Fitting a minibinder to the TRUD domain of tRNA pseudouridine synthase D

A loop phenylalanine, the second of two in a row, is the most distinctive residue at this site. It belongs to the TRUD domain of tRNA pseudouridine synthase D from Pseudomonas syringae pv. syringae, the target of an 88-residue helical minibinder.

The target: GIPNYFGAQRFGYQGGNLGEARDYAARKALPEQRAVRSRLLSTARSYLFNRVLAARVADGSWQKAQVGDLLAFTDSRSFFPAGVDECSDPRLAILDLHPTGPQWGEGPSPAGGATAALENTVADDESVLRDWLVRAGMEHERRILRL

The starting binder: HFSSEELFERYRREFDEQGGEARRILEEGDAGGLIRSIRRLRALHGRVEARARDDDDDDGDLRRLAQAIFDFLRQLIRAFTRLLRAQS

In silico complex, binder last:
Amino acid sequence: GIPNYFGAQRFGYQGGNLGEARDYAARKALPEQRAVRSRLLSTARSYLFNRVLAARVADGSWQKAQVGDLLAFTDSRSFFPAGVDECSDPRLAILDLHPTGPQWGEGPSPAGGATAALENTVADDESVLRDWLVRAGMEHERRILRL
Amino acid sequence: HFSSEELFERYRREFDEQGGEARRILEEGDAGGLIRSIRRLRALHGRVEARARDDDDDDGDLRRLAQAIFDFLRQLIRAFTRLLRAQS
């Protein structure tokens, strides 16, 4: 499989979109124009997802479900927790079912165990962006880790 | 032209038919058939969930139906996992 990173264009020329998002987040402000607001919020969510995915690639946990993971079908907005049964059967990919990473928004992550610990570590390291996304009223979503 | 009540009943009937088929396929131990059933129910869930979000769902019926389909999908996925382990 292939790790499902957001590509460089999501972040603008030389990361300009991310820099702009950080500026708004630091001021606890939102752009007035809806198109700009949507783009910068998406940039911040994509960045945090890529951070989580990078950590899971580094520790080798990105392709196989682990207890505490949230699983989703490739094009579904719905997700559910991985139990012991799901983690013990590597053939879940036959159902197009994959472990996910966060696109941060309101509410706590429903992930558990090692998944929650890793996601919380990334979010705490980027707490200004995380808090900005929550304050903006973004809905918590999931993105599959592998293609 | 279609009321939200008519749409709900069409989706509900489709869920009843697909759910019944999935249960029969599971009883037969047909893992390949169950994969197809899960994919069809996933597609139905997606359509119902999308319509529930479009403000067509005055009474919350479509939202409740989407949840019921999702809950059934979770049960089928667990059953599929057990079926594969029993046959391997």

However plausible they look, all structures and binding effects here are computed, not measured. Each round applies a few swaps to the baseline, the best binder so far.

Round 1 puts three aromatics on binder helix 2: I35F, R39F and R42W. Predicted engagement of the target wanes. Neither this variant nor the start has a reliable position on the target, so contacts cannot say why.

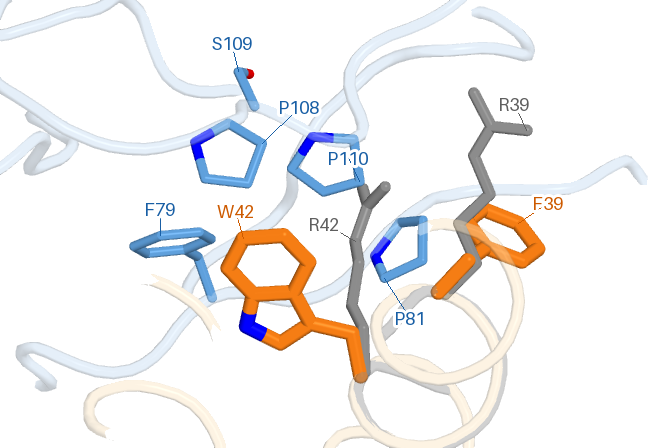
R42W and R39F near target Phe79, Pro81 and Pro108, with the old binder overlaid on the new pose, old side chains gray, new ones orange and target residues blue. Here and below, any dashes link polar atoms that lie close in one sampled model; only those that persist from model to model count as bonds in the text.

In round 2, with I35E on helix 2 and R63E on helix 3, predicted binding stays about level. Binder Glu35 rests against target Ile94 and Leu95, greasy partners for a charged group, while binder Glu63 finds no lasting partner. Neither swap is kept.

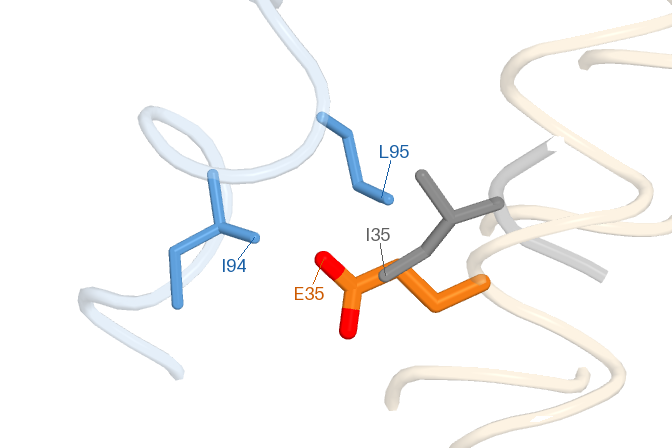
I35E beside target Ile94 and Leu95.

Round 3 brings F70N and R82N to helix 3, and in a word, the prediction is worse. Small amides replace a ring and a charge, but there is no trustworthy complex to interpret.

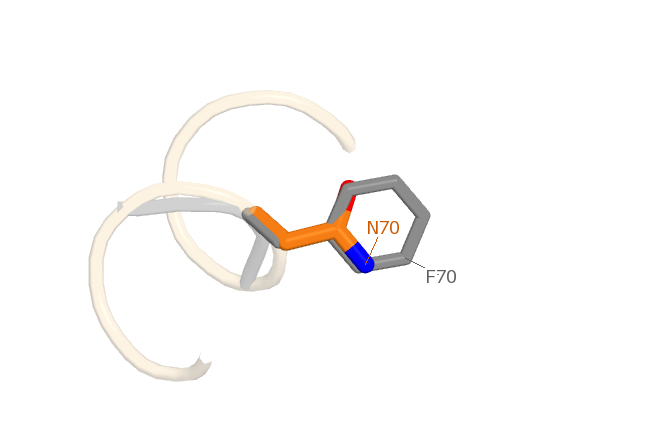
F70N with the old binder overlaid, and no target residue near enough to draw.

For round 4's F70I, T81N and L84W, the predicted change in binding is a decrease. Moving aromatic bulk toward the end of helix 3 leaves the docking uncertain.

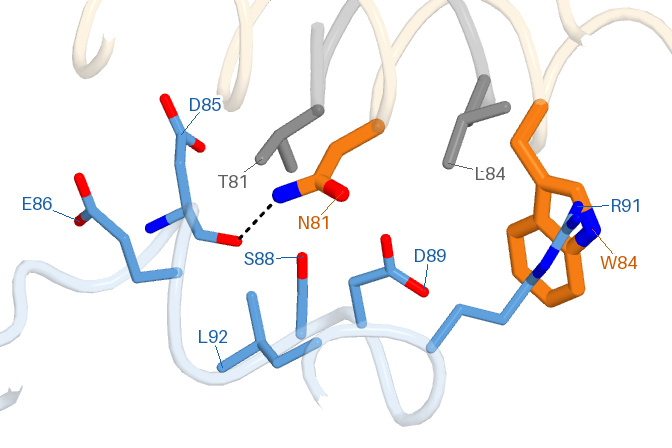
T81N and L84W near target Asp85, Asp89 and Arg91.

Round 5 tries R42M and T81H, and predicted engagement is essentially unchanged. With an uncharged chain on helix 2 and an imidazole on helix 3, the binder still lacks a convincing placement.

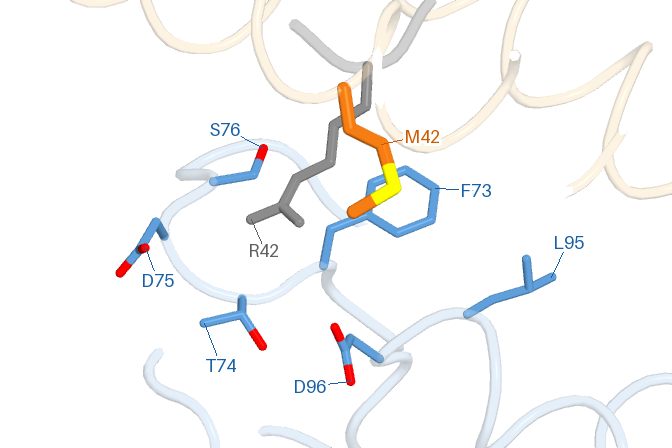
R42M near target Phe73, Leu95 and Asp96.

With round 6's R42K, H45L and F80Y in place, modelled binding stays roughly level. Helix 2 keeps its charge and gains a leucine, and helix 3 gains a hydroxyl, but the interface remains unresolved.

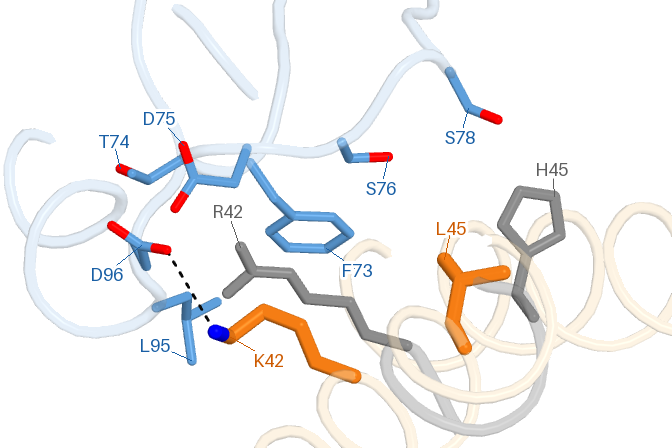
R42K and H45L near target Phe73, Ser78 and Asp96.

If I had to sum up the prediction for round 7's R39Y, F80V and T81D, it would be worse. Helix 2 loses a positive charge, while helix 3 loses a ring and gains an acid. No dependable contacts explain the drop.

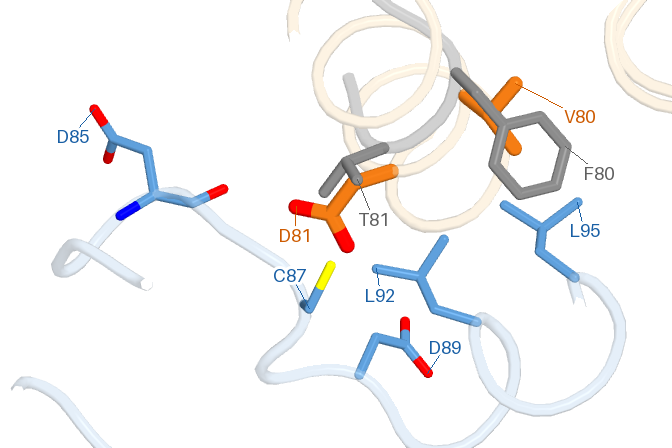
T81D and F80V near target Asp85, Asp89 and Leu95.

For round 8's E9R on helix 1, plus G32D and R42E on helix 2, the computed change is a loss of binding. All three alter charge without settling where the binder sits. The start is still the baseline.

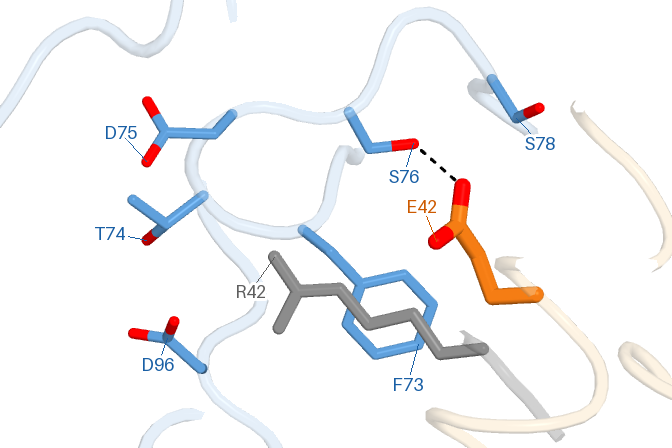
R42E near target Phe73, Asp75 and Asp96.

Round 9 makes R74Q and I77V on helix 3, and predicted engagement intensifies greatly. A credible complex appears. Binder Gln74 lies against the target's loop phenylalanine, Phe80, and binder Val77 nestles among target Phe73, Phe80, Glu86, Leu95 and Leu97. A neutral amide and a smaller branched side chain may let the helix settle onto this mostly hydrophobic patch, though their contributions cannot be separated. This becomes the baseline.

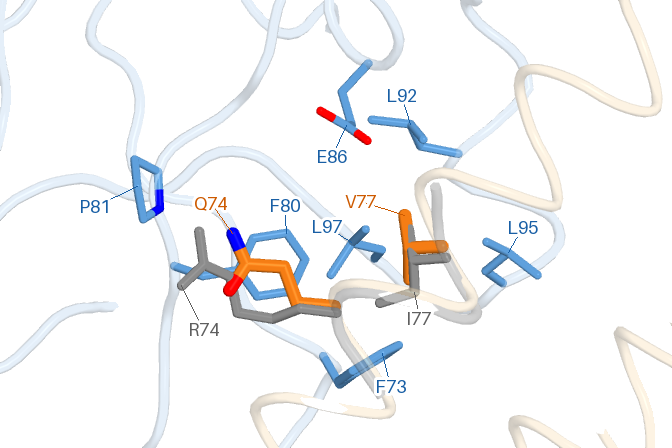
I77V and R74Q with target Phe73, Phe80, Leu95 and Leu97.

With round 10's F70N, F80Y and L84A on helix 3, predicted binding rises. Binder Phe70 touches target Phe73, Ser78, Phe79 and Phe80. Its replacement, Asn70, leans only on target Ser78 but hydrogen bonds to the backbone of target Phe79, which a phenyl ring cannot do. Binder Tyr80 and Ala84 keep their predecessors' target partners, Leu95 and Arg91 respectively.

Elsewhere, binder Gln74 gains a hydrogen bond to the target's Pro81 backbone, binder His45 gains one to target Ser78, and binder Glu49 meets target Arg77. Binder Val77 loses target Phe73. Better polar pairing along the loop plausibly explains the gain, and all three swaps carry forward.

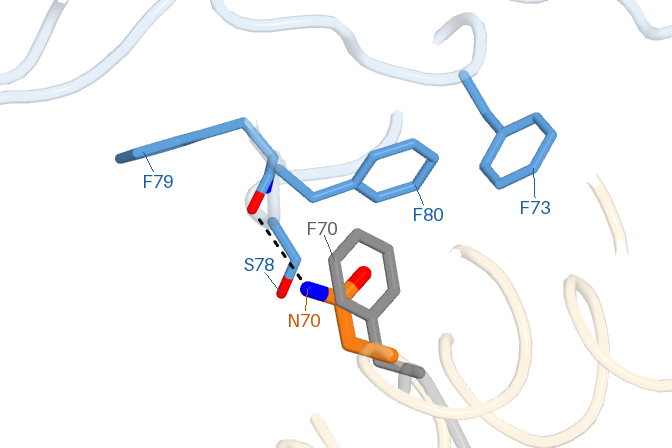
F70N beside target Phe73, Ser78, Phe79 and Phe80.

Round 11 combines E49F, Q74Y and R85V, and the prediction, in short, is far worse. In the baseline, binder Glu49 hydrogen bonds to target Ser78, binder Gln74 holds the loop backbone, and binder Arg85 forms salt bridges with target Asp85 and Asp89. The variant no longer docks convincingly, perhaps because three polar anchors go at once.

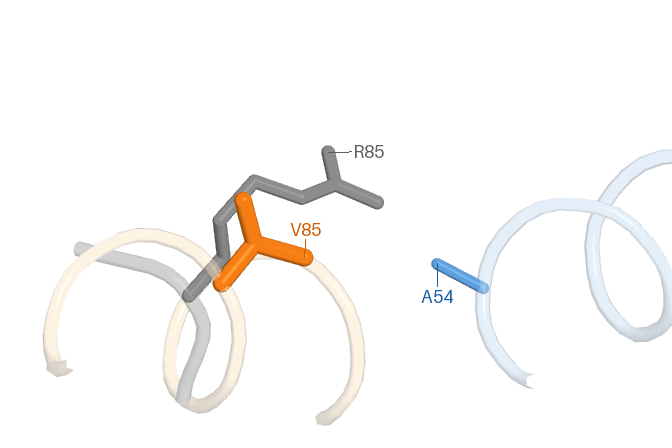
R85V near target Ala54, with the old binder overlaid.

For round 12's E49Q, Q74Y and V77I, the predicted change in binding is a decrease. Binder Gln49 lets go of target Arg77 and Ser78, possibly for want of a negative charge. Binder Tyr74 covers target Phe80 and Pro81 without glutamine's backbone bond, and binder Ile77 keeps its hydrophobic partners but loses target Glu86. Binder Asn70 also loses its backbone bond, and new polar contacts elsewhere apparently fail to compensate.

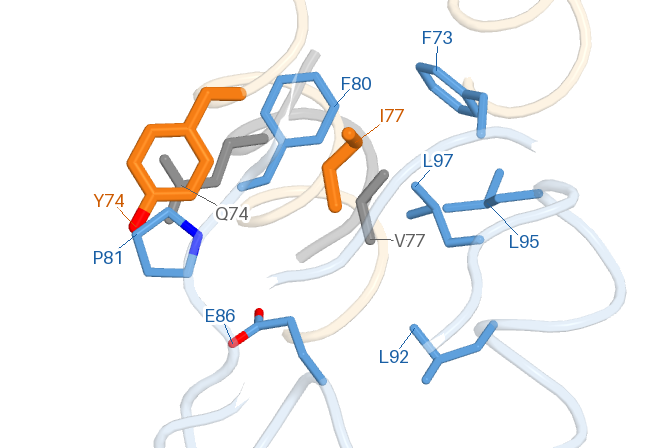
V77I and Q74Y with target Phe80, Pro81, Leu95 and Leu97.

Round 13 tries N70F, Q74Y and Y80L, and modelled engagement wanes sharply. The rings at binder positions 70 and 74 press against the target loop, but both hydrogen bonds to its backbone disappear. Binder position 80 leaves target Leu95 for Arg91, and binder Ile38 loses target Phe73. Aromatic packing looks like a poor substitute for the amides, though Y80L may share the blame.

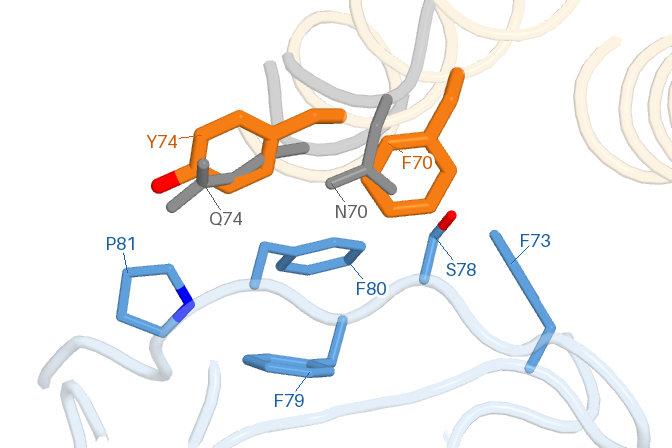
N70F and Q74Y beside target Phe79, Phe80 and Pro81.

With round 14's H45L, Q74Y and T81I in place, predicted binding holds about level. Binder Leu45 and Tyr74 give up hydrogen bonds to target Ser78 and Pro81, and binder position 81 shifts from target Asp85 to Glu86 and Asp89. New links, from binder Glu49 to target Ser76 and binder Arg63 to target Glu139, may offset the losses. Tyrosine at 74 is thus tolerable in some company, but the baseline stays.

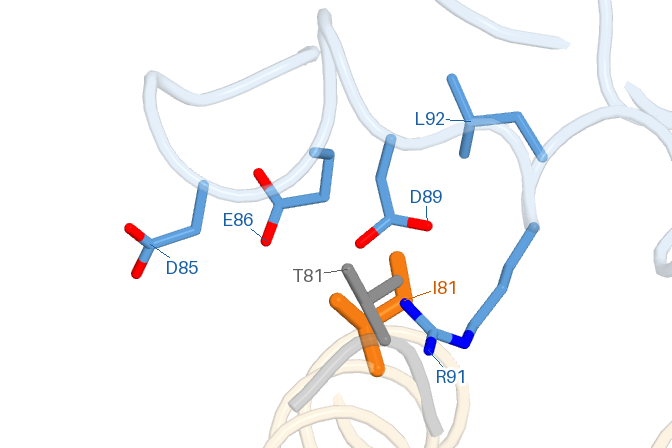
T81I near target Asp85, Glu86 and Asp89.

Round 15 pairs R42K with H45L on helix 2, and my word for the prediction is worse. Binder Lys42 keeps arginine's contact with target Phe73 and salt bridge to target Asp96, but not its hydrogen bond to the target's Thr74 backbone. Binder Leu45 only grazes target Ser76 and Ser78, where histidine bonds to the latter. Those two lost bonds may outweigh gains elsewhere.

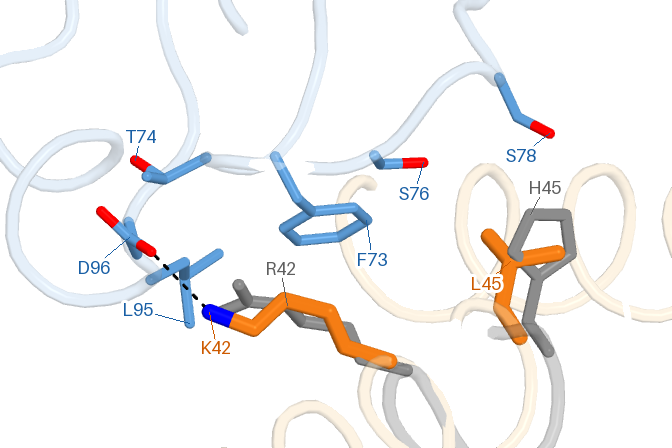
R42K and H45L with target Thr74, Ser78 and Asp96.

For round 16's R42K, H45L and G46I, the predicted change in binding is an increase. Only G46I separates this variant from the previous one, so it earns the credit in this setting. Binder Gly46, on helix 2, has no lasting target contact, whereas Ile46 reaches target Asp75 and Ser76. Isoleucine probably fills a gap, and replacing flexible glycine may also steady the helix. Binder Lys42 and Leu45 behave as before, and all three swaps are kept.

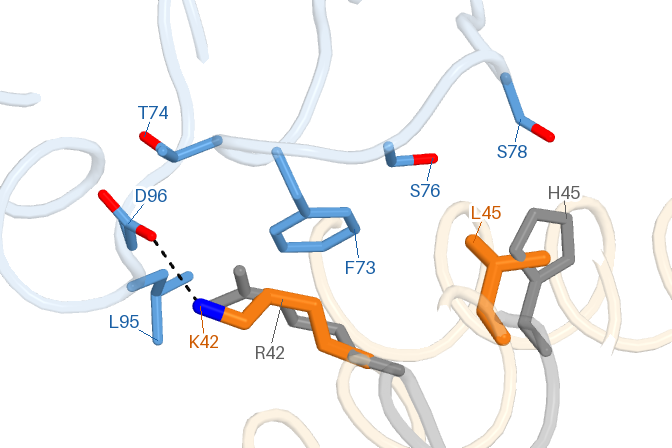
R42K and H45L with target Phe73, Ser76 and Asp96.

Round 17 makes R10K, D54A and T81I, one on each helix, and predicted engagement falls away steeply. In the baseline, binder Thr81 touches target Asp85, while binder Arg10 and Asp54 have no stable target partners. The variant cannot be placed reliably, and contacts do not explain why. Since round 14 tolerates T81I, an effect on the binder's own fold is one possibility.

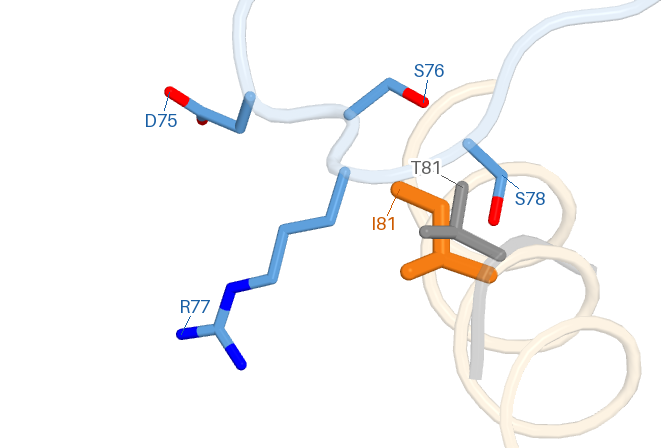
T81I near target Asp75, Ser76, Arg77 and Ser78, with the old binder overlaid.

The best design is round 16's, with a confidently modelled interface and far better predicted binding than the start. It carries R42K, H45L, G46I, F70N, R74Q, I77V, F80Y and L84A.

Its sequence: HFSSEELFERYRREFDEQGGEARRILEEGDAGGLIRSIRRLKALLIRVEARARDDDDDDGDLRRLAQAINDFLQQLVRAYTRLARAQS

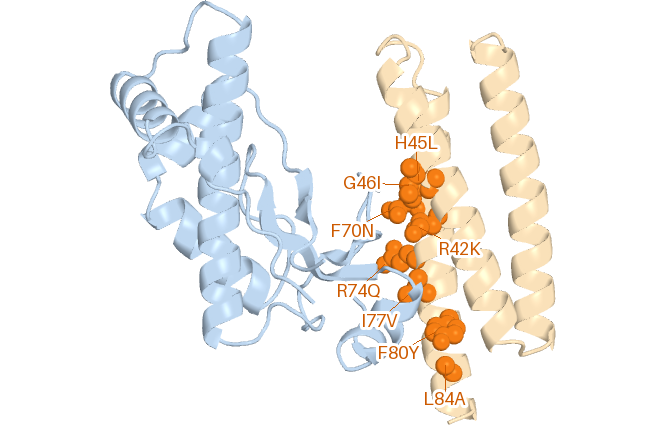
The final complex, with the target pale blue, the binder pale orange and side chains changed from the start as orange spheres.

The predictions favor two helices covering the target's hydrophobic patch of Phe73, Phe80, Ile94, Leu95 and Leu97. The binder supplies aliphatic side chains at 35, 38 and 73, a compact valine at 77 and an aromatic at 80. Beside the patch, isoleucine at binder position 46 is the one individually supported gain.

Around that core, they favor polar partners. Binder amides at 70 and 74 hydrogen bond to the target loop's backbone, and binder Glu49 engages target Ser76 through Ser78. A positive charge at binder position 42 meets target Asp96, and binder arginines at 82 and 85 meet target Asp85. The predictions discourage trading several of these anchors for rings or greasy side chains, and suggest caution with tryptophan or glutamate at 42, although both warnings rest on grouped swaps.